# Side-chain replacements in a minibinder for a Deinococcus peptidase-domain protein

The target is a peptidase S24/S26A/S26B/S26C domain-containing protein from Deinococcus.

Target sequence: MHRFSKTSLPAHSVHRKIIVPLYAFALASEPVDGSPLEKHGRAQVLEEHYKPHYVYFTVQGNSMDNGTEFSILDGDTLVADTSDLNARQNHIYLWDIPGVGPCIKMLGWHDDLGACLISLNPEHRPFIPLDGARPIGRVIGKLLPSGTVIYIR

Starting binder, 93 residues: ESEKERVIRVALEFLERFARSGNLDSFITVLENILNYLIWLKKKGDEEGYRRVVREFRAFAERNPEIFARALADEPGAEERRRIARLFLEALR

Structure prediction before any mutation:
């Protein structure tokens, strides 16, 4: 088995940046249109990290802030893979949920409630997908201003 | 079965179970989810849906006064539980 390495790239390669739409969560007072996200601007992503089915969005709130180096903080720019909609345990997804709206949650399990959506921040109770919770895409990484993506497991 | 009908049915099944077993923590978790759903219905202007959900859970509350009394009990560390239960009951009025 062979691994591709960045050190094997041509020394004189130019790393191009792709301009992509940058979204934010629709404000609670404005989600009447049914769209969970609003285009708020543009971001840069290095071509090597670009996929046409990735969505780039800014985090609002602290639901995934658990005080560790792996926290997702308010204002972070995230990358979601919209082709990955078959939700799996212990993976983080961008969701559009009736009663909550757009949010980032990990698919988990609760002894009494069964499959539920959980926040890494312990101040947030589990969410029960009573009906209509749909994943928009799997959160796969953070996008830096440089256009580099730091991938999350 | 409509989305609202499923939400009501599934939520009532959880609430009835936890009211019978006395599982207060899980009971409050379900109440908060229903409260958030009610807020969302109001924000999107679905007045008929809002009133229907309120009617069903008002009937539930009338059948299950003891679990709500426990949720409202003045116990140390239970402030968030009491807040959720209070807001939920206020929404049913």
């Amino acid at each position: 088995m062979h691994r591709f390495s960045k050190t094997s790239l041509p020394a004189h390669s130019v790393h191009r940046k792709i301009i992509v739409p940058l979204y934010a969560f629709a404000l609670a007072s404005e989600p009447v249109d049914g769209s969970p996200l609003e285009k708020h601007g543009r971001a840069q992503v290095l071509e090597e990290h670009y996929k046409p089915h990735y969505v780039y969005f800014t985090v609002q709130g602290n639901s995934m802030d658990n005080g560790t180096e792996f926290s997702i903080l308010d204002g972070d720019t995230l990358v979601a893979d919209t082709s990955d909609l078959n939700a799996r345990q212990n993976h983080i997804y961008l969701w559009d949920i009736p009663g909550v709206g757009p949010c980032i949650k990990m698919l988990g399990w609760h002894d009494d409630l069964g499959a539920c959506l959980i926040s890494l921040n312990p101040e947030h109770r589990p969410f029960i997908p009573l009906d209509g919770a749909r994943p928009i895409g799997r959160v796969i990484g953070k996008l830096l201003p440089s256009g580099t993506v730091i991938y999350i497991r | 079965e409509s989305e609202k009908e499923r939400v009501i049915r599934v939520a009532l099944e959880f609430l009835e179970r936890f009211a019978r077993s006395g599982n207060l923590d899980s009971f409050i978790t379900v109440l908060e989810n229903i409260l958030n759903y009610l807020i969302w219905l109001k924000k999107k202007g679905d007045e008929e849906g809002y009133r229907r959900v309120v009617r069903e859970f008002r009937a539930f509350a009338e059948r299950n006064p003891e679990i709500f009394a426990r949720a409202l009990a003045d116990e140390p560390g239970a402030e968030e539980r009491r807040r959720i239960a209070r807001l939920f009951l206020e929404a049913l009025r």

Every structure and binding outcome here is a computed prediction, with no experiment behind it.

## Design 1: S26D

Would S26D hurt the binder's predicted grip on the target? Yes, it is expected to weaken binding greatly.

In the parent, the best design so far and here the starting sequence, S26 on helix 2 hydrogen-bonds to the target's D112. The variant has no reliable bound pose. Aspartate probably trades a hydroxyl that can donate a hydrogen bond for a negative charge that repels D112. The parent keeps its serine.

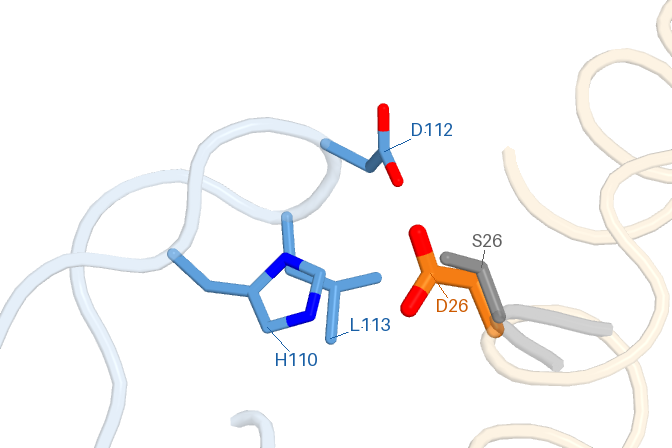
S26D laid onto the parent's pose near target H110, D112 and L113, with the old side chain gray, the new one orange and the target's residues blue. Throughout, dashed lines are the polar contacts of just the one model drawn; the discussion ignores those that don't recur across predictions.

## Design 2: E3R

Is predicted binding preserved in the E3R variant? No, it is reduced.

The binder's E3, early in helix 1, only grazes the target's P98 and D131. Arginine might seem a natural partner for D131, yet the variant cannot be placed on the target with confidence. Such faint original contacts do not explain the decline, and E3 stays.

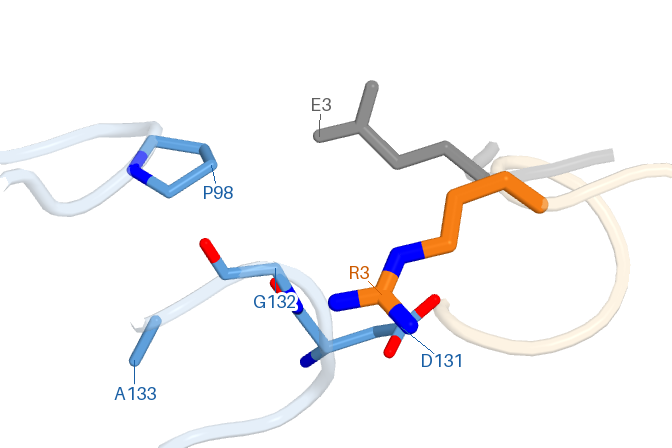
E3R laid onto the parent's pose, with target P98, D131, G132 and A133.

## Design 3: N33G

Is N33G predicted to be worse at binding than the parent? Yes, far worse.

N33, in the middle of the binder's helix 2, lies against the target's F127 and I128 and hydrogen-bonds to the I128 backbone. With glycine, no dependable complex emerges. Glycine offers no side chain for packing and tends to destabilize helices, and either effect could contribute. The replacement is dropped.

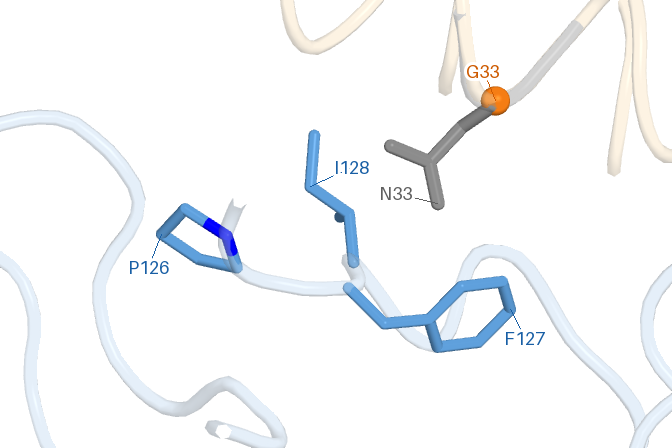
N33G laid onto the parent's pose beside target P126, F127 and I128.

## Design 4: Y37Q

Would Y37Q be worth keeping for the sake of predicted binding? No, binding is expected to decline with it.

The binder's Y37, on helix 2, makes only light contact with the target's P98 and G99, yet glutamine leaves the binding pose uncertain. The contacts say little about why. The aromatic ring may support the binder's own packing in a way a flexible polar side chain cannot. Tyrosine is retained.

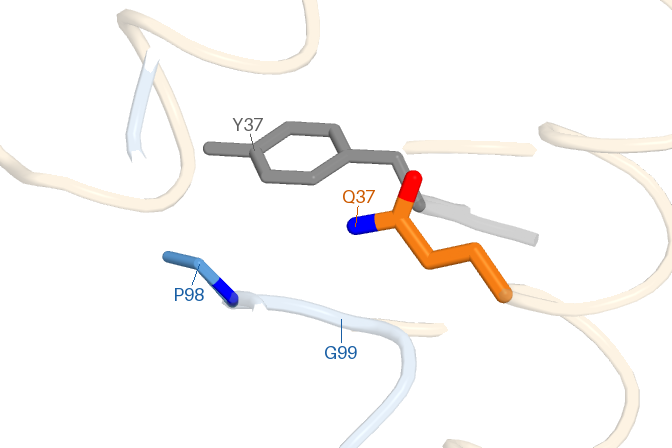
Y37Q with target P98 and G99.

## Design 5: F14K and N36L

Is it true that F14K and N36L together change predicted binding very little? No, it deteriorates.

In the parent, F14 on helix 1 rests on the target's L113, and N36 on helix 2 rests against its G99. The variant finds no convincing pose. Lysine brings a charge to a hydrophobic contact, which is a plausible cost, but the leucine arrives with it and neither can be blamed alone. Both are discarded.

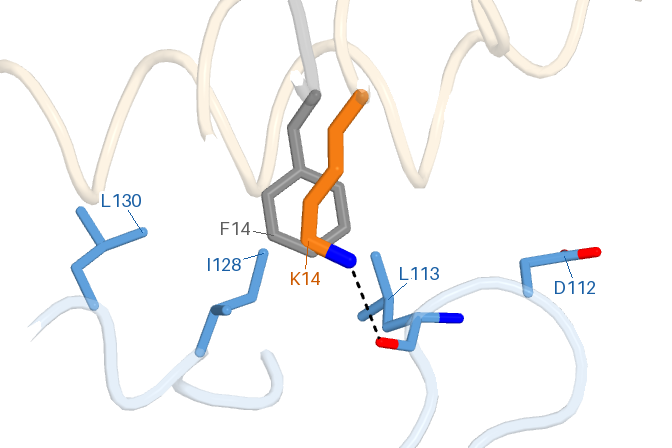
F14K with target D112, L113, I128 and L130.

## Design 6: V10Y

How does V10Y compare with the parent in predicted binding? It probably falls far short.

V10, on the binder's helix 1, packs against the target's L130. With tyrosine, there is no trustworthy bound arrangement to inspect. One possibility is that a broad, rigid ring cannot settle into the space beside L130. The parent is unchanged.

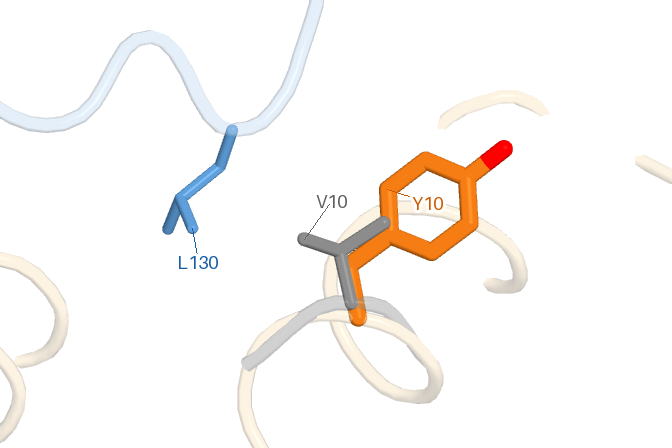
V10Y laid onto the parent's pose next to target L130.

## Design 7: N23Y and K43S

Would N23Y with K43S loosen the binder's modelled hold on the target? Yes, the pair is expected to weaken binding.

The binder's N23, in the loop between helices 1 and 2, hydrogen-bonds to the target's D112, while K43, late in helix 2, just brushes its A28. The variant's placement is unresolved. Losing the amide that meets D112 could matter, though the shortening at position 43 may contribute too. Neither replacement is carried forward.

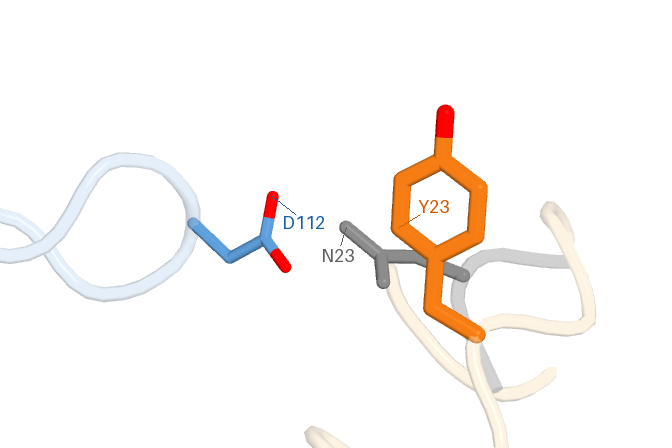
N23Y with target D112.

## Design 8: T29L

Does predicted binding survive T29L? No, it is sharply reduced.

T29, on the binder's helix 2, hydrogen-bonds to the target's R125 and sits against P126. The leucine variant yields no credible pose. Leucine lacks the hydroxyl and reaches farther, so it may both forfeit the polar contact and crowd this target loop. Threonine remains.

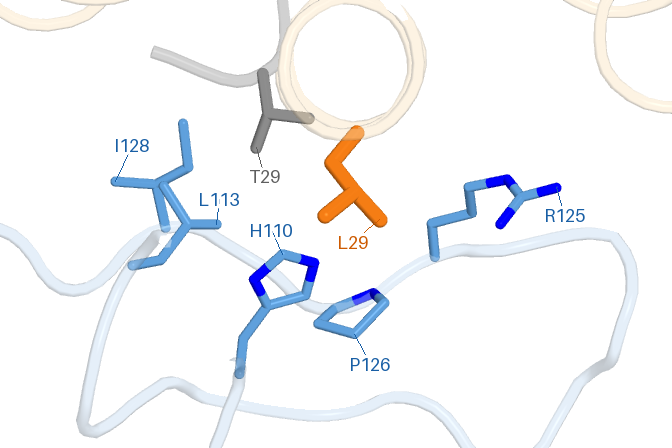
T29L among target H110, L113, R125, P126 and I128.

## Design 9: V10R and N33A

Is the variant with V10R and N33A predicted to bind worse than the parent? No, it is predicted to bind better.

The binder's V10 packs against target L130, whereas R10 only skims I128, P129 and L130. A33 gives up asparagine's contacts with target F127 and I128, including the backbone hydrogen bond, and meets L130 instead. Elsewhere, the binder's N36 gains contact with target F127, I39 reaches G99, and K43 hydrogen-bonds to the backbone of A28. The binder's W40 loses its contact with G99.

These shifts suggest that helix 2 settles differently against the target. Alanine is small but, unlike glycine, favors a helix and supplies a methyl group for packing. Arginine, unlike tyrosine, may be flexible enough to bend away from a tight spot. Neither replacement is tested alone, so the credit belongs to the pair, and this design becomes the parent.

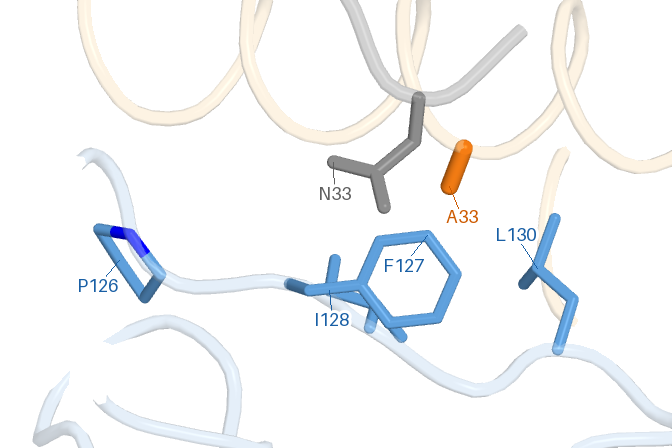
N33A with target P126, F127, I128 and L130.

## Design 10: S26D

If S26D were added to this parent, would predicted binding justify keeping it? No, it declines steeply.

The binder's S26 still hydrogen-bonds to the target's D112, and aspartate again leaves no well-defined complex. The replacements at positions 10 and 33 do not rescue it, which fits a local conflict between two negative charges. Serine stays.

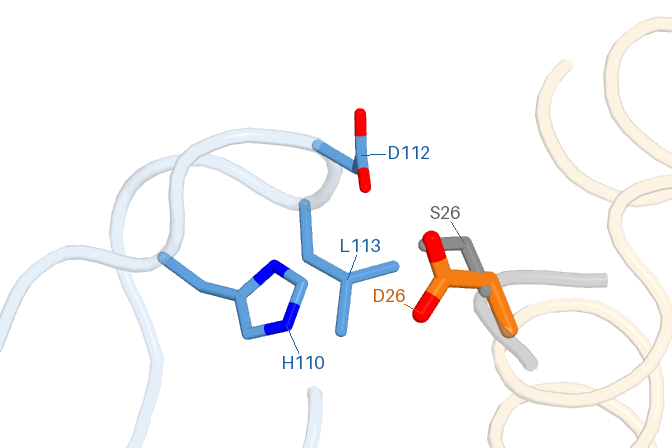
S26D with target H110, D112 and L113.

## Design 11: N36Y

Is it true that N36Y makes little difference to predicted binding? No, binding is expected to improve.

In the current parent, N36 on helix 2 touches the target's V100 and F127. Tyrosine keeps both contacts and adds G99, while farther along the helix the binder's K44 comes to rest on target V32. A broad aromatic ring probably covers this largely nonpolar patch better than a small amide does. Because it is the only replacement, the gain can be assigned to N36Y, which joins V10R and N33A in the new parent.

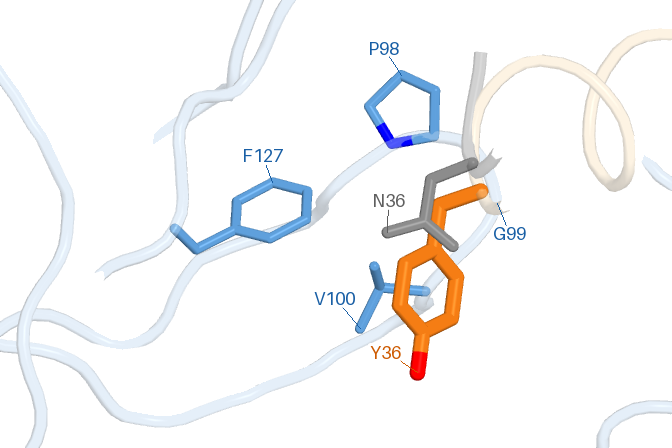
N36Y with target P98, G99, V100 and F127.

## Design 12: S26D and I28V

How does predicted binding with S26D and I28V measure up to the parent's? It is probably weaker.

In this parent's model, S26 only lightly touches the target's H110, D112 and L113. D26 packs against L113 but brings its negative charge close to D112, as suspected earlier. Nearby on helix 2, V28 keeps isoleucine's contact with target R125.

The binder's D25 gains a backbone hydrogen bond with R125, but its N23 loses the hydrogen bond to D112, and its K43 and K44 part from target V32. Given the two earlier S26D results, charge repulsion is the likelier cause. The pair is set aside.

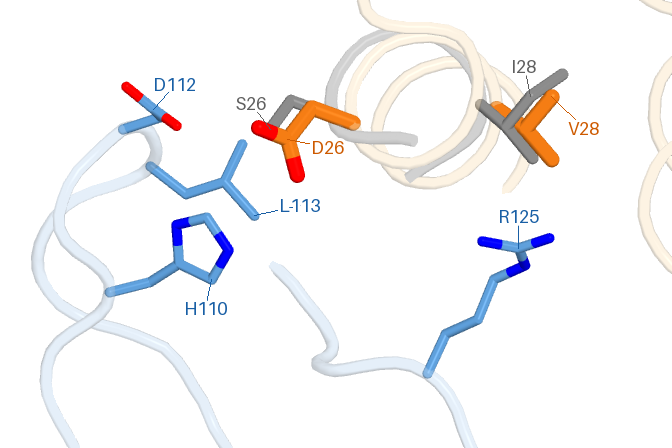
S26D and I28V with target H110, D112, L113 and R125.

## Design 13: A11L

Would A11L harm the binder's predicted grip? Yes, it is expected to weaken it severely.

A11, on the binder's helix 1, packs against the target's L130, and leucine does too. The neighbors change, however: the binder's V7 loses L130 and D131, and its A33 loses L130, while only Y37 gains contact with that residue. The larger side chain seems to hold L130 out of the space between the two helices. Extra hydrophobic bulk can cost more contact than it brings, and alanine is kept.

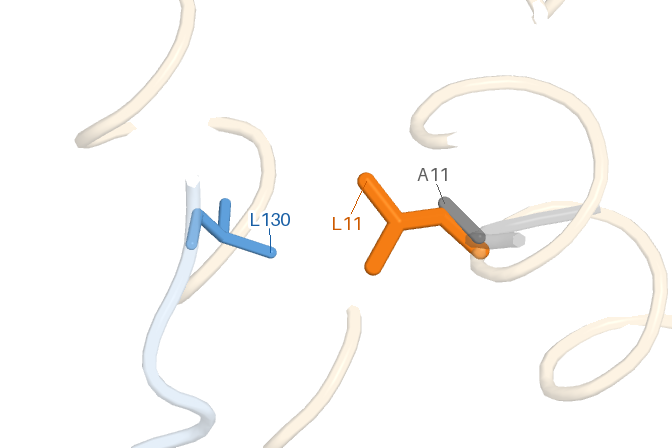
A11L with target L130.

## Design 14: A33L and Y36H

Is predicted binding maintained with A33L and Y36H? No, it is greatly reduced.

The parent's A33 nestles against target I128 and L130, and its Y36 covers G99, V100 and F127. With both replaced, no confident placement is found. Leucine may overfill a space that suits alanine, and the smaller, more polar histidine may cover the nonpolar patch less well. Their effects cannot be separated, and both are left behind.

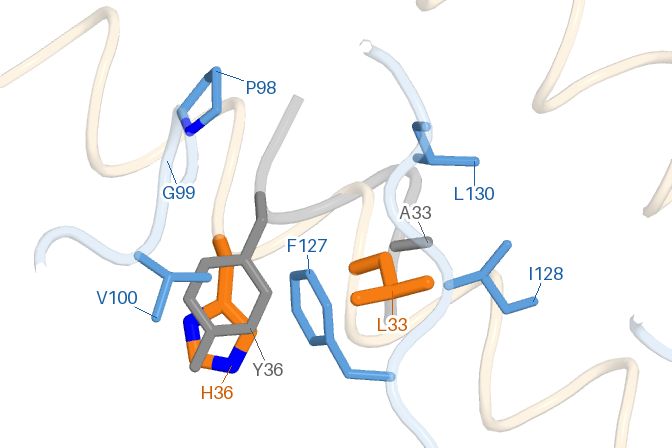
A33L and Y36H with target P98, G99, V100, F127, I128 and L130.

## Design 15: W40Y

Is W40Y expected to bind worse than the parent? No, the two are comparable.

W40, on the binder's helix 2, lies against the target's V32 and P98 and hydrogen-bonds to D131. Tyrosine keeps both packing contacts but loses the hydrogen bond. This suggests that aromatic coverage matters more here than that bond does. With no clear gain, the parent keeps tryptophan.

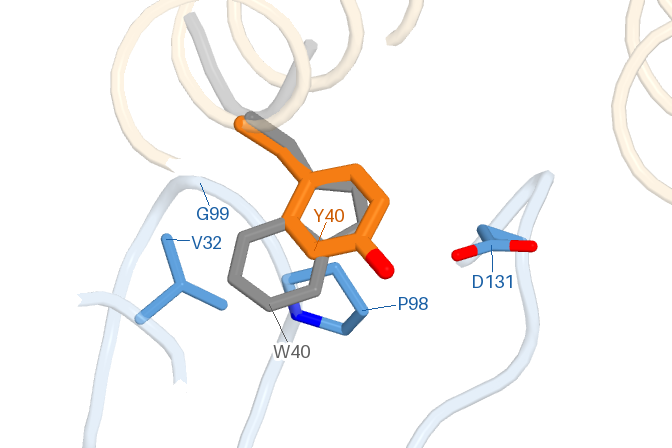
W40Y with target V32, P98, G99 and D131.

## Design 16: I28V

Would I28V alone be worth adopting for binding? Not especially, since predicted binding barely changes.

The binder's I28 packs against the target's R125, which the shorter valine only grazes. The binder's K43 also loses its contact with target V32. Neither contact appears essential, and this result supports S26D as the main liability in design 12. Isoleucine stays.

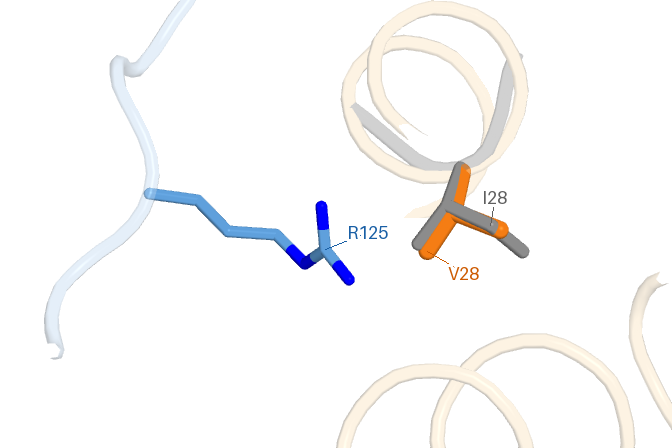
I28V with target R125.

## The resulting binder

The best design overall is design 11, carrying V10R, N33A and N36Y. It is predicted to bind far better than the starting design, and its interface is modelled with confidence.

Final sequence: ESEKERVIRRALEFLERFARSGNLDSFITVLEAILYYLIWLKKKGDEEGYRRVVREFRAFAERNPEIFARALADEPGAEERRRIARLFLEALR

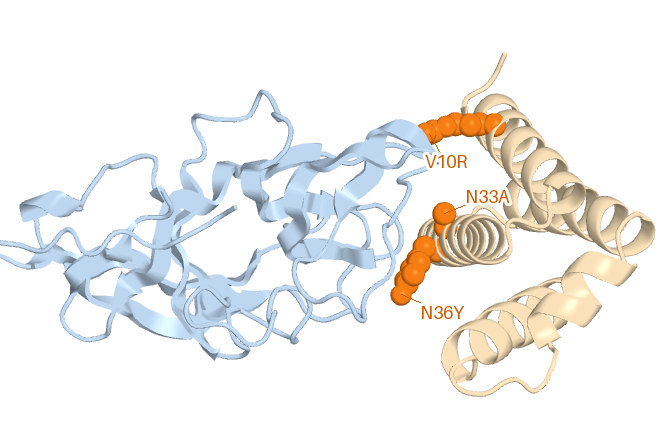
The whole final complex, with the target pale blue, the binder pale orange and the side chains that differ from the start shown as orange spheres.

## What this target wants from a binder

The predictions favor a close fit around the target's I128 and L130, supplied by the binder's V7, A11 and A33. Alanine suits positions 11 and 33. Leucine fares badly at 11, as does glycine at 33, and leucine at 33 is suspect, though tested only in a pair. Position 10 accepts arginine alongside A33, while tyrosine there is strongly disfavored in the starting design.

Farther along helix 2, the models favor aromatic side chains. Tyrosine at 36 covers target G99, V100 and F127, and either tryptophan or tyrosine at 40 covers V32 and P98. Tyrosine is also preferred to glutamine at 37.

Around target D112 and L113, the favored design has nonpolar F14 and F18 for packing, with R17 and N23 supplying hydrogen bonds. Position 26 does best as the small, neutral serine, and the clearest thing to avoid is a negative charge there, next to D112. Position 29, against target L113, P126 and I128, prefers compact threonine to leucine, while 28 tolerates isoleucine or valine. Finally, the predictions favor E3 over arginine despite the nearby target D131, so pairing opposite charges is not enough by itself to improve a design.